Student: Which surface of the PDZ domain-containing protein from Acidipila sp. EB88 does this antibody Fv cover?

The target: MAEFFGVHTRGGLLVTVVNAGSPAANAGLAAGDVIVRASNRPVNSRSALAHAIRIGKGDAIPLAVLRDHREFILTLLPEKRKKF

The starting binder: VH: EVQLVQSGAEVKKPGESLNISCKASGYNFTLYGIAWVRQLPGKGLEWMGIIQALFDFIRYSPSFQGQVTISADKSISTAYLQWRSLKASDSAVYYCARSLGPSGGKYLWGRGTLVTVSS VL: QSVLTQPPSVSGAPGQRVTISCAGSSSKIGGGNNVYWYQQLPGTAPKLLIYGSSNRASGVPDRFSGSKSGTSASLAITGLQAEDEADYYCQSYDYKSVGVLVFGTGTKVTVL

Here is the predicted structure of the unmutated complex.
């Protein structure tokens, strides 16, 4: 969730900033991408994406994104929590 | 343990077909991509393409579009690389790798399949 | 042209530092693209060494470090050891080449 900033749009979640070295950056997410699905469910808000991540329980989340009028499938791998 | 087990070495003649495989275990196959990478004898690594099986998403490098077919069978967590008609120039090691997508990295590599095509 | 340029070889004595450059363009390394590094020991498959331009993969010793500046990336190996003798490849996404990942030309590290 702090991996990138995104803005709700009619067509999905527009990515505005991707933090360097983040799980989003490792998945190849880029500013200007529009996330349209997560785990094959429609997404247009940060809360919808956060819900998909919670259901996945830290496992990989396939994202469908629009880039240059093409659909790409990226795998978001949430960072595992460090042990105490 | 996450593993990619590739099919064994192949010795073929020009004009023959070939299907080599990459079986994934230790993770949910449908959540990641599988990329294919060629390494010609004594040469570097060449990205060939990727499949994400959950969505039937396939992307080829322009250099390999139409030269090979990438596919997957979700029910057995296996990706395939196929030739309709092999050429001697196809002799190489072919790696599969678990991938985060066509613009993502962090590859986890299989051991490779040696393909030898000779007349 | 879909390659990242690396020197063909570098060498060093045990304990020394070597660096491997990976030169690209704004479509490959510039513009926030991540750079990945892989080690390929003789006769084996590549292994992930560095991801996200500067993060070490699990189990990779501290003597390996990655960095990126402008359209170039670098892998440094300090305290060079005999087992570091291998081929090293950088990798990055090339937006110009229809969304494909590209590998560097490869660098052979020789331990003297």
């Amino acid at each position: 969730m702090a991996e990138f900033f995104g803005v709700h749009t009619r067509g999905g979640l527009l990515v505005t900033v991707v933090n360097a070295g983040s799980p989003a950056a490792n998945a190849g997410l880029a500013a200007g991408d529009v996330i349209v699905r997560a785990s094959n469910r429609p997404v247009n808000s940060r809360s919808a994406l956060a819900h998909a991540i919670r259901i996945g329980k830290g496992d990989a989340i396939p994202l469908a994104v629009l880039r240059d009028h093409r659909e790409f499938i990226l795998t978001l791998l949430p960072e595992k929590r460090k042990k105490f | 343990e996450v593993q990619l087990v590739q099919s064994g070495a192949e010795v073929k003649k020009p004009g023959e077909s070939l299907n080599i495989s990459c079986k994934a275990s230790g993770y949910n196959f449908t959540l990641y991509g599988i990329a294919w990478v060629r390494q010609l004898p004594g040469k570097g690594l060449e990205w060939m393409g990727i499949i994400q099986a959950l969505f039937d998403f396939i992307r080829y490098s322009p250099s390999f579009q139409g030269q090979v077919t990438i596919s997957a069978d979700k029910s057995i967590s296996t990706a395939y690389l196929q030739w309709r008609s092999l050429k001697a120039s196809d002799s190489a090691v072919y790696y599969c790798a678990r991938s985060l997508g066509p613009s993502g990295g962090k590859y986890l590599w299989g051991r490779g399949t040696l393909v030898t095509v000779s007349s | 042209q879909s390659v990242l340029t690396q020197p063909p070889s570098v060498s060093g004595a045990p304990g020394q530092r070597v660096t491997i450059s990976c030169a690209g363009s704004s479509s490959k390394i510039g513009g926030g693209n991540n750079v990945y590094w892989y080690q390929q020991l003789p006769g084996t498959a590549p292994k992930l060494l560095i991801y996200g331009s500067s993060n070490r993969a699990s189990g990779v010793p501290d003597r390996f470090s990655g960095s990126k500046s402008g359209t170039s990336a670098s892998l440094a190996i300090t305290g060079l050891q005999a087992e570091d003798e291998a081929d090293y490849y950088c990798q990055s996404y090339d937006y110009k080449s229809v969304g494909v990942l590209v590998f560097g030309t490869g660098t052979k590290v020789t331990v003297l």

Tutor: Numbering each chain sequentially, the heavy loops cover the target strand from F72 to T75, plus nearby A60, P62 and L77. Both chains reach target A25 to G28 and R67. All structures and outcomes here are computed, so any effect on binding may differ in reality.

Student: What about F to I at heavy position 57, with Y to L at light position 36?

Tutor: Heavy F57 rests on target F72 and I73; light Y36 hydrogen-bonds to the target's N26 backbone. The pair comes out ahead in the prediction and becomes the running best. I57 keeps only I73 and L36 has no lasting contact, so the contacts don't explain the gain.

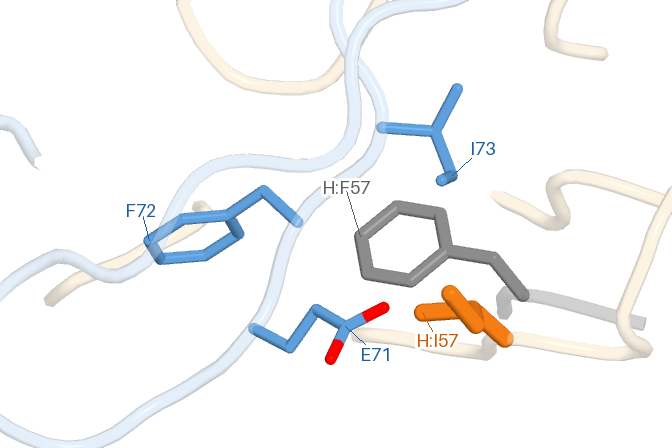
F to I at heavy position 57 near target F72 and I73, with the old side chain gray, the new orange and the target blue. These views use one predicted model apiece and draw its polar contacts as dashes; a bond that most other predictions lack is treated as absent in the text.

Student: And L to E at heavy position 31, with F to I at heavy position 55?

Tutor: L31 touches target A60, P62 and T75; F55 touches N40 and I73. This design falls far behind, with no reliable pose. Charge beside a nonpolar patch or the missing ring could be responsible.

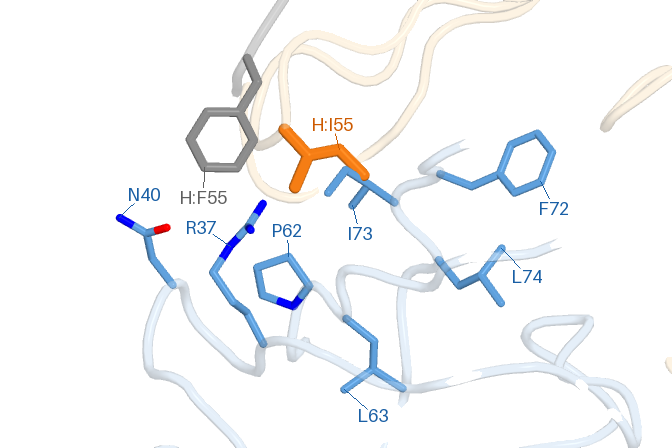
F to I at heavy position 55, overlaid on the earlier pose near target N40 and I73.

Student: L to Y at heavy position 100, with G to V at light position 52?

Tutor: L100 lies against target T75 and L77, bonding backbone to backbone with T75; G52 grazes G21 and N26. The prediction puts this behind. Y100 keeps that bond and V52 meets N26, but the binder shifts and heavy S103 loses target G28 and R67, perhaps through added bulk.

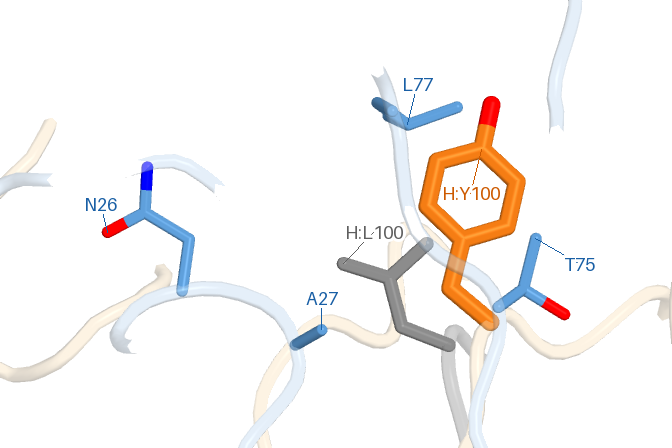
L to Y at heavy position 100 near target T75 and L77.

Student: What of heavy swaps L to I at position 54, R to G at position 98 and L to D at position 100?

Tutor: L54 touches target P62, R98 skims F84, and L100 holds T75 and L77. The design comes out far behind, without a trustworthy pose. Aspartate may suit L77 poorly, or glycine may loosen the loop.

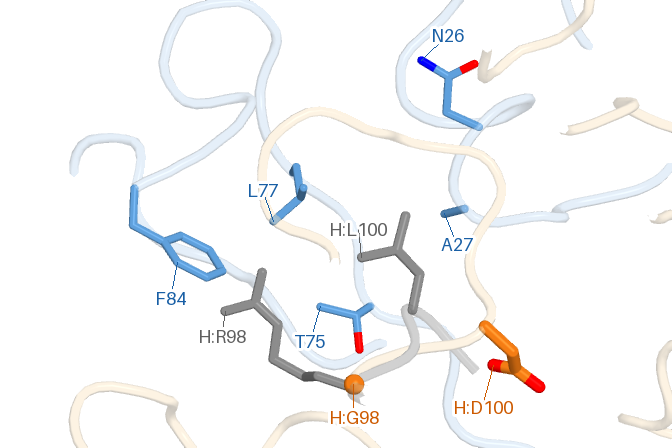
L to D at heavy position 100 and R to G at heavy position 98, overlaid on the earlier pose near target T75, L77 and F84.

Student: V to P at light position 98?

Tutor: V98 only brushes target R70. The swap lands far behind in the prediction, although P98 reaches R67 and F72. Proline may constrain this version of the loop awkwardly.

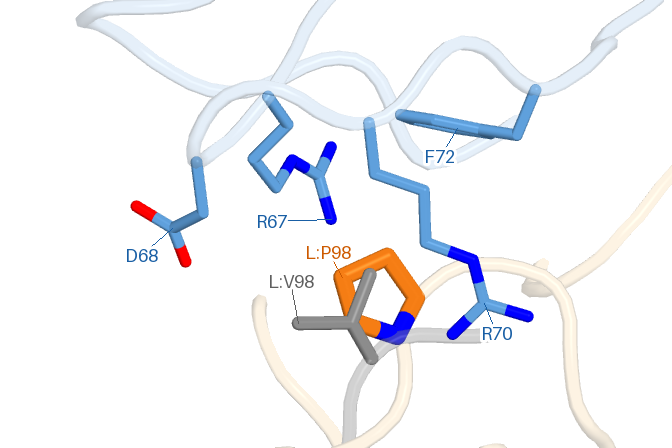
V to P at light position 98 near target R67, R70 and F72.

Student: Y to F at light position 95?

Tutor: Y95 grazes target D68. The design comes out level. F95 makes no stable contact, so the hydroxyl seems dispensable here.

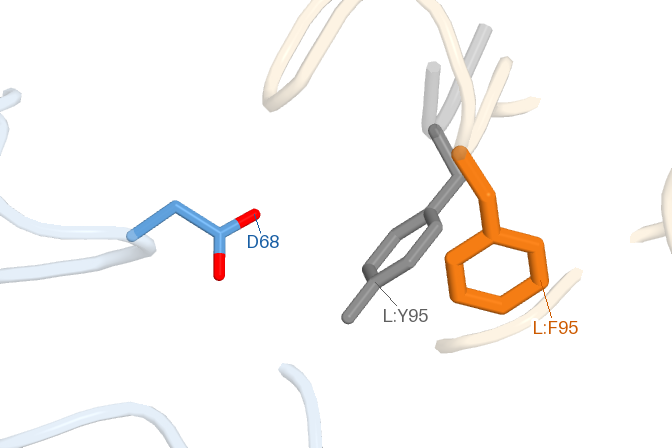
Y to F at light position 95 near target D68.

Student: I to F at heavy position 57, V to P at light position 98 and G to N at light position 99?

Tutor: I57 touches target I73, while V98 skims R70 and G99 skims F72. Together they come out ahead, giving a new running best. The pose shifts, all three touch F72, and N99 hydrogen-bonds to the I73 backbone. Proline alone fared badly, so its effect apparently depends on its partners.

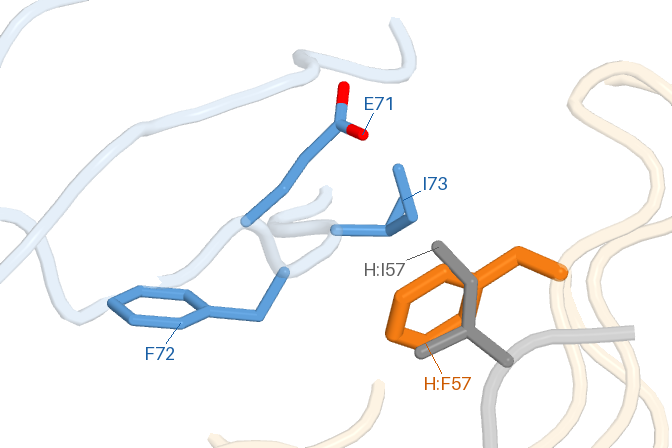
I to F at heavy position 57 near target F72 and I73.

Student: F to Y at heavy position 57?

Tutor: F57 covers target F72 and I73. The prediction is about even. Y57 keeps both and bonds to the E71 backbone, but heavy R59 loses its bond there, probably an even trade.

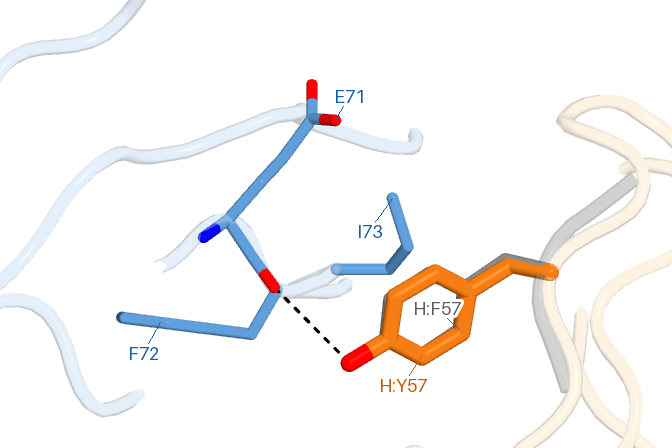
F to Y at heavy position 57 near target E71, F72 and I73.

Student: G to S at heavy position 104?

Tutor: G104 lightly meets target N26 and L77. This comes out behind. S104 still grazes N26, but heavy P102 loses target L74 and heavy S103 its bond to T75, suggesting the loop needs glycine's flexibility or size.

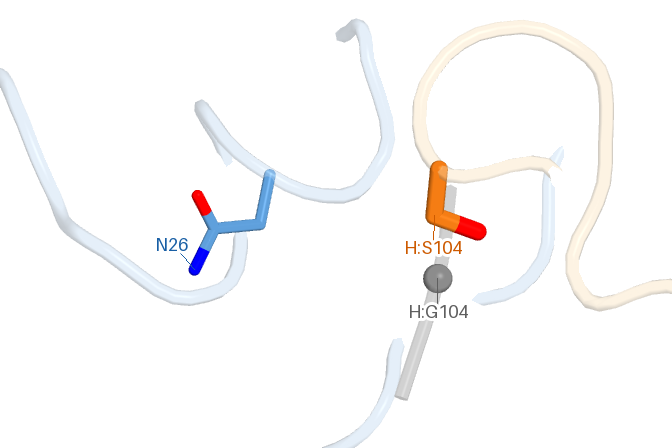
G to S at heavy position 104 near target N26.

Student: F to N at heavy position 57, with Y to I at light position 95?

Tutor: F57 covers target F72 and I73; Y95 now lies against A30 and R67, bonding to R67 through its backbone. The pair ends up behind. N57 keeps only I73 and I95 only the bond, so lost ring packing may matter.

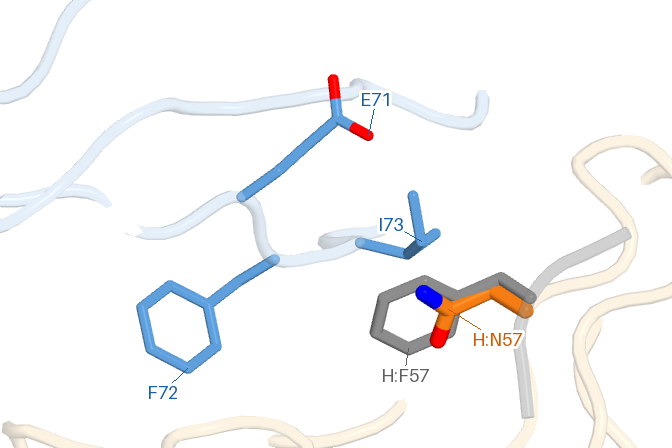
F to N at heavy position 57 near target F72 and I73.

Student: L to M at heavy position 31, G to D at heavy position 105 and K to G at light position 96?

Tutor: L31 touches target D59 and P62; G105 skims L77, and K96 skims D68 and R70. In the prediction, this trails. M31 trades D59 for a bond to T75, D105 grazes N26, and G96 loses contact. Bonds from heavy S103 and light Y95 disappear, possibly through loop rearrangement.

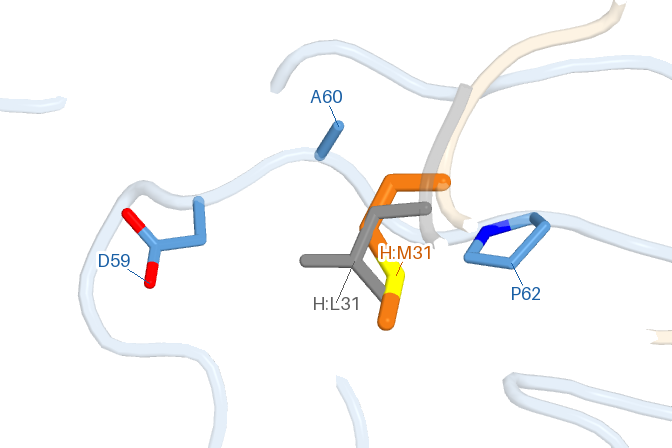
L to M at heavy position 31 near target D59 and P62.

Student: Heavy swaps L to K at position 31, Q to H at position 52 and L to V at position 100?

Tutor: L31 touches target D59 and P62, Q52 touches I73, and L100 touches T75 and L77. The result is roughly a tie. K31 bonds to S39 and meets A60, while H52 and V100 keep the old contacts. Valine plausibly preserves leucine's nonpolar role.

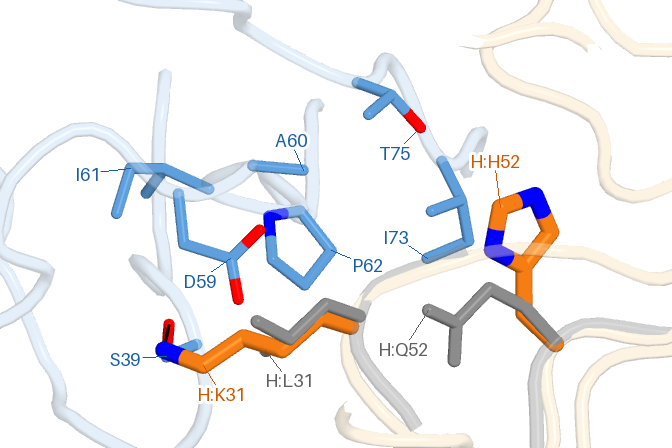
L to K at heavy position 31 and Q to H at heavy position 52 near target S39, A60 and I73.

Student: Y to W at heavy position 32, P to R at heavy position 102 and Y to S at light position 93?

Tutor: Y32 bonds to target D59 and touches A60, P102 rests on L74, and Y93 brushes G28. This design comes out behind. W32 gains T75 and L77 but loses the bond, and S93 loses contact. R102 bonds to the G28 backbone but sits near target R67, which may repel it.

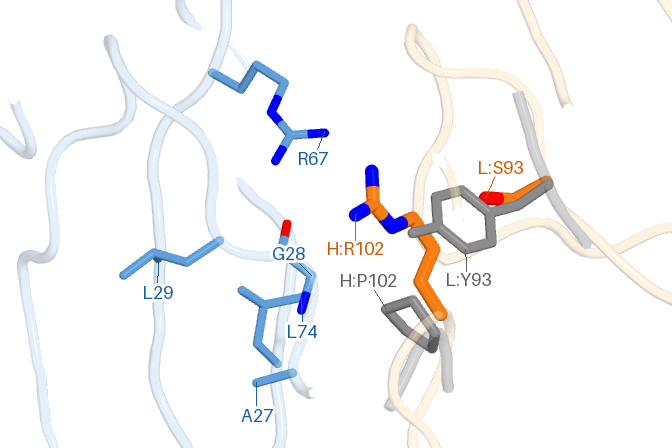
P to R at heavy position 102 and Y to S at light position 93 near target G28, R67 and L74.

Student: F to Y at heavy position 55?

Tutor: F55 nestles among target R37, N40, P62, L63, A64 and I73. Tyrosine comes out ahead in the prediction and joins the running best. It keeps most of that packing and hydrogen-bonds to the backbone of S39, N40 and P62. The pocket's polar backbone probably suits the added hydroxyl.

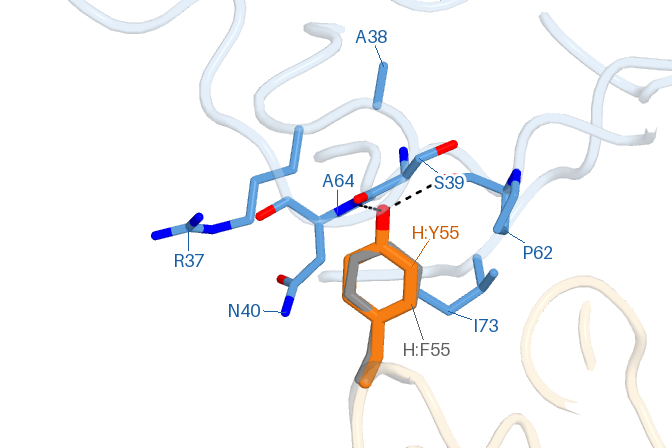
F to Y at heavy position 55 near target R37, S39, N40 and P62.

Student: G to D at heavy position 105, alone?

Tutor: G105 has no persistent target contact. The prediction hardly moves. D105 merely grazes L77, so this spot seems tolerant.

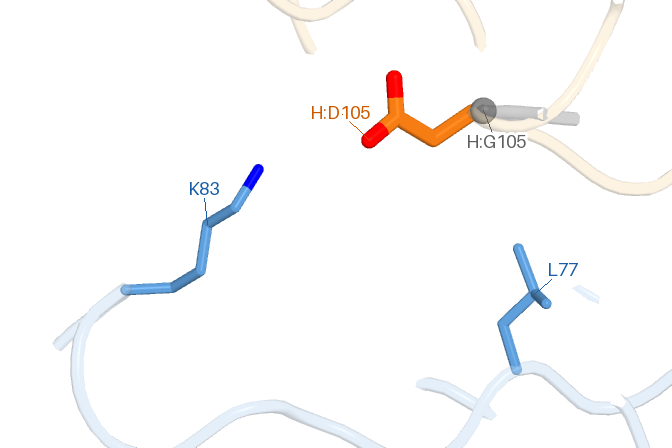
G to D at heavy position 105 near target L77 and K83.

Student: L to N at heavy position 100, with N to Y at light position 99?

Tutor: L100 touches target T75 and L77; N99 touches F72 and bonds to the I73 backbone. The pair falls behind. N100 exchanges its packing for a backbone bond to T75, and Y99 keeps only F72. Either loss could matter.

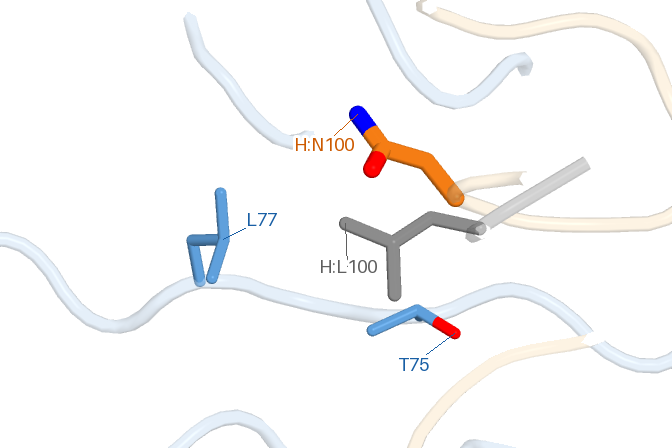
L to N at heavy position 100 near target T75 and L77.

Student: Y to Q at heavy position 55?

Tutor: Y55 fills the pocket by target R37 and P62, bonding to its backbone. Glutamine comes out far behind. It touches only I73, suggesting that polarity needs the ring to position it.

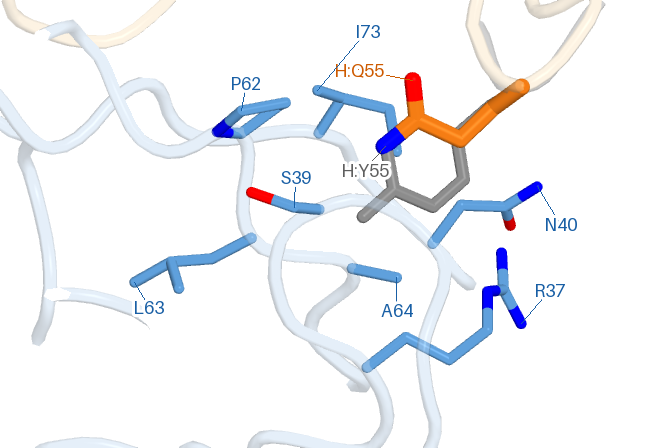
Y to Q at heavy position 55 near target R37, P62 and I73.

Student: L to F at heavy position 100, with N to M at light position 99?

Tutor: L100 sits on target T75 and L77, and N99 holds F72 and the I73 backbone. The prediction places this far behind. F100 reaches N26 and A27 and bonds to T75, but M99 loses the I73 bond and the pose shifts. Bulk or the lost bond may be to blame.

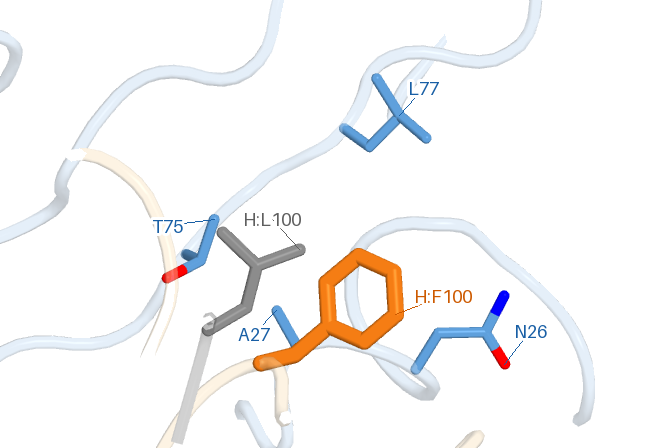
L to F at heavy position 100 near target N26, A27, T75 and L77.

Student: Which design is best overall?

Tutor: The one with heavy Y55 and light L36, P98 and N99, with heavy F57 restored. It comes out far ahead of the start, with a confidently predicted interface.

Its sequence: VH: EVQLVQSGAEVKKPGESLNISCKASGYNFTLYGIAWVRQLPGKGLEWMGIIQALYDFIRYSPSFQGQVTISADKSISTAYLQWRSLKASDSAVYYCARSLGPSGGKYLWGRGTLVTVSS VL: QSVLTQPPSVSGAPGQRVTISCAGSSSKIGGGNNVLWYQQLPGTAPKLLIYGSSNRASGVPDRFSGSKSGTSASLAITGLQAEDEADYYCQSYDYKSPNVLVFGTGTKVTVL

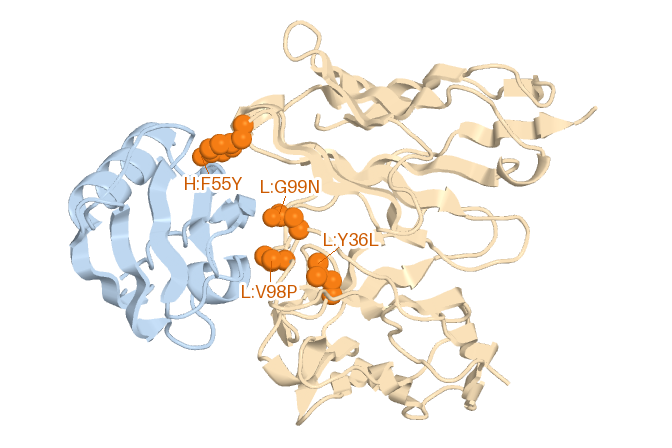
The final complex, with the target pale blue, the binder pale orange and side chains that differ from the start as orange spheres.

Student: What does this target want from a binder?

Tutor: Most clearly, the predictions favor tyrosine at heavy position 55, combining ring packing with backbone bonds around target S39, N40 and P62. Around target F72 and I73, they favor F or Y at heavy position 57 together with light P98 and N99. They also favor keeping heavy G104 and, less certainly, L or V at heavy position 100 against target T75 and L77.

They disfavor losing the ring at heavy position 55 and adding light P98 alone. On evidence from combined swaps only, they also discourage aromatic or polar residues at heavy position 100, replacing light N99 with Y or M, and positive charge near target R67.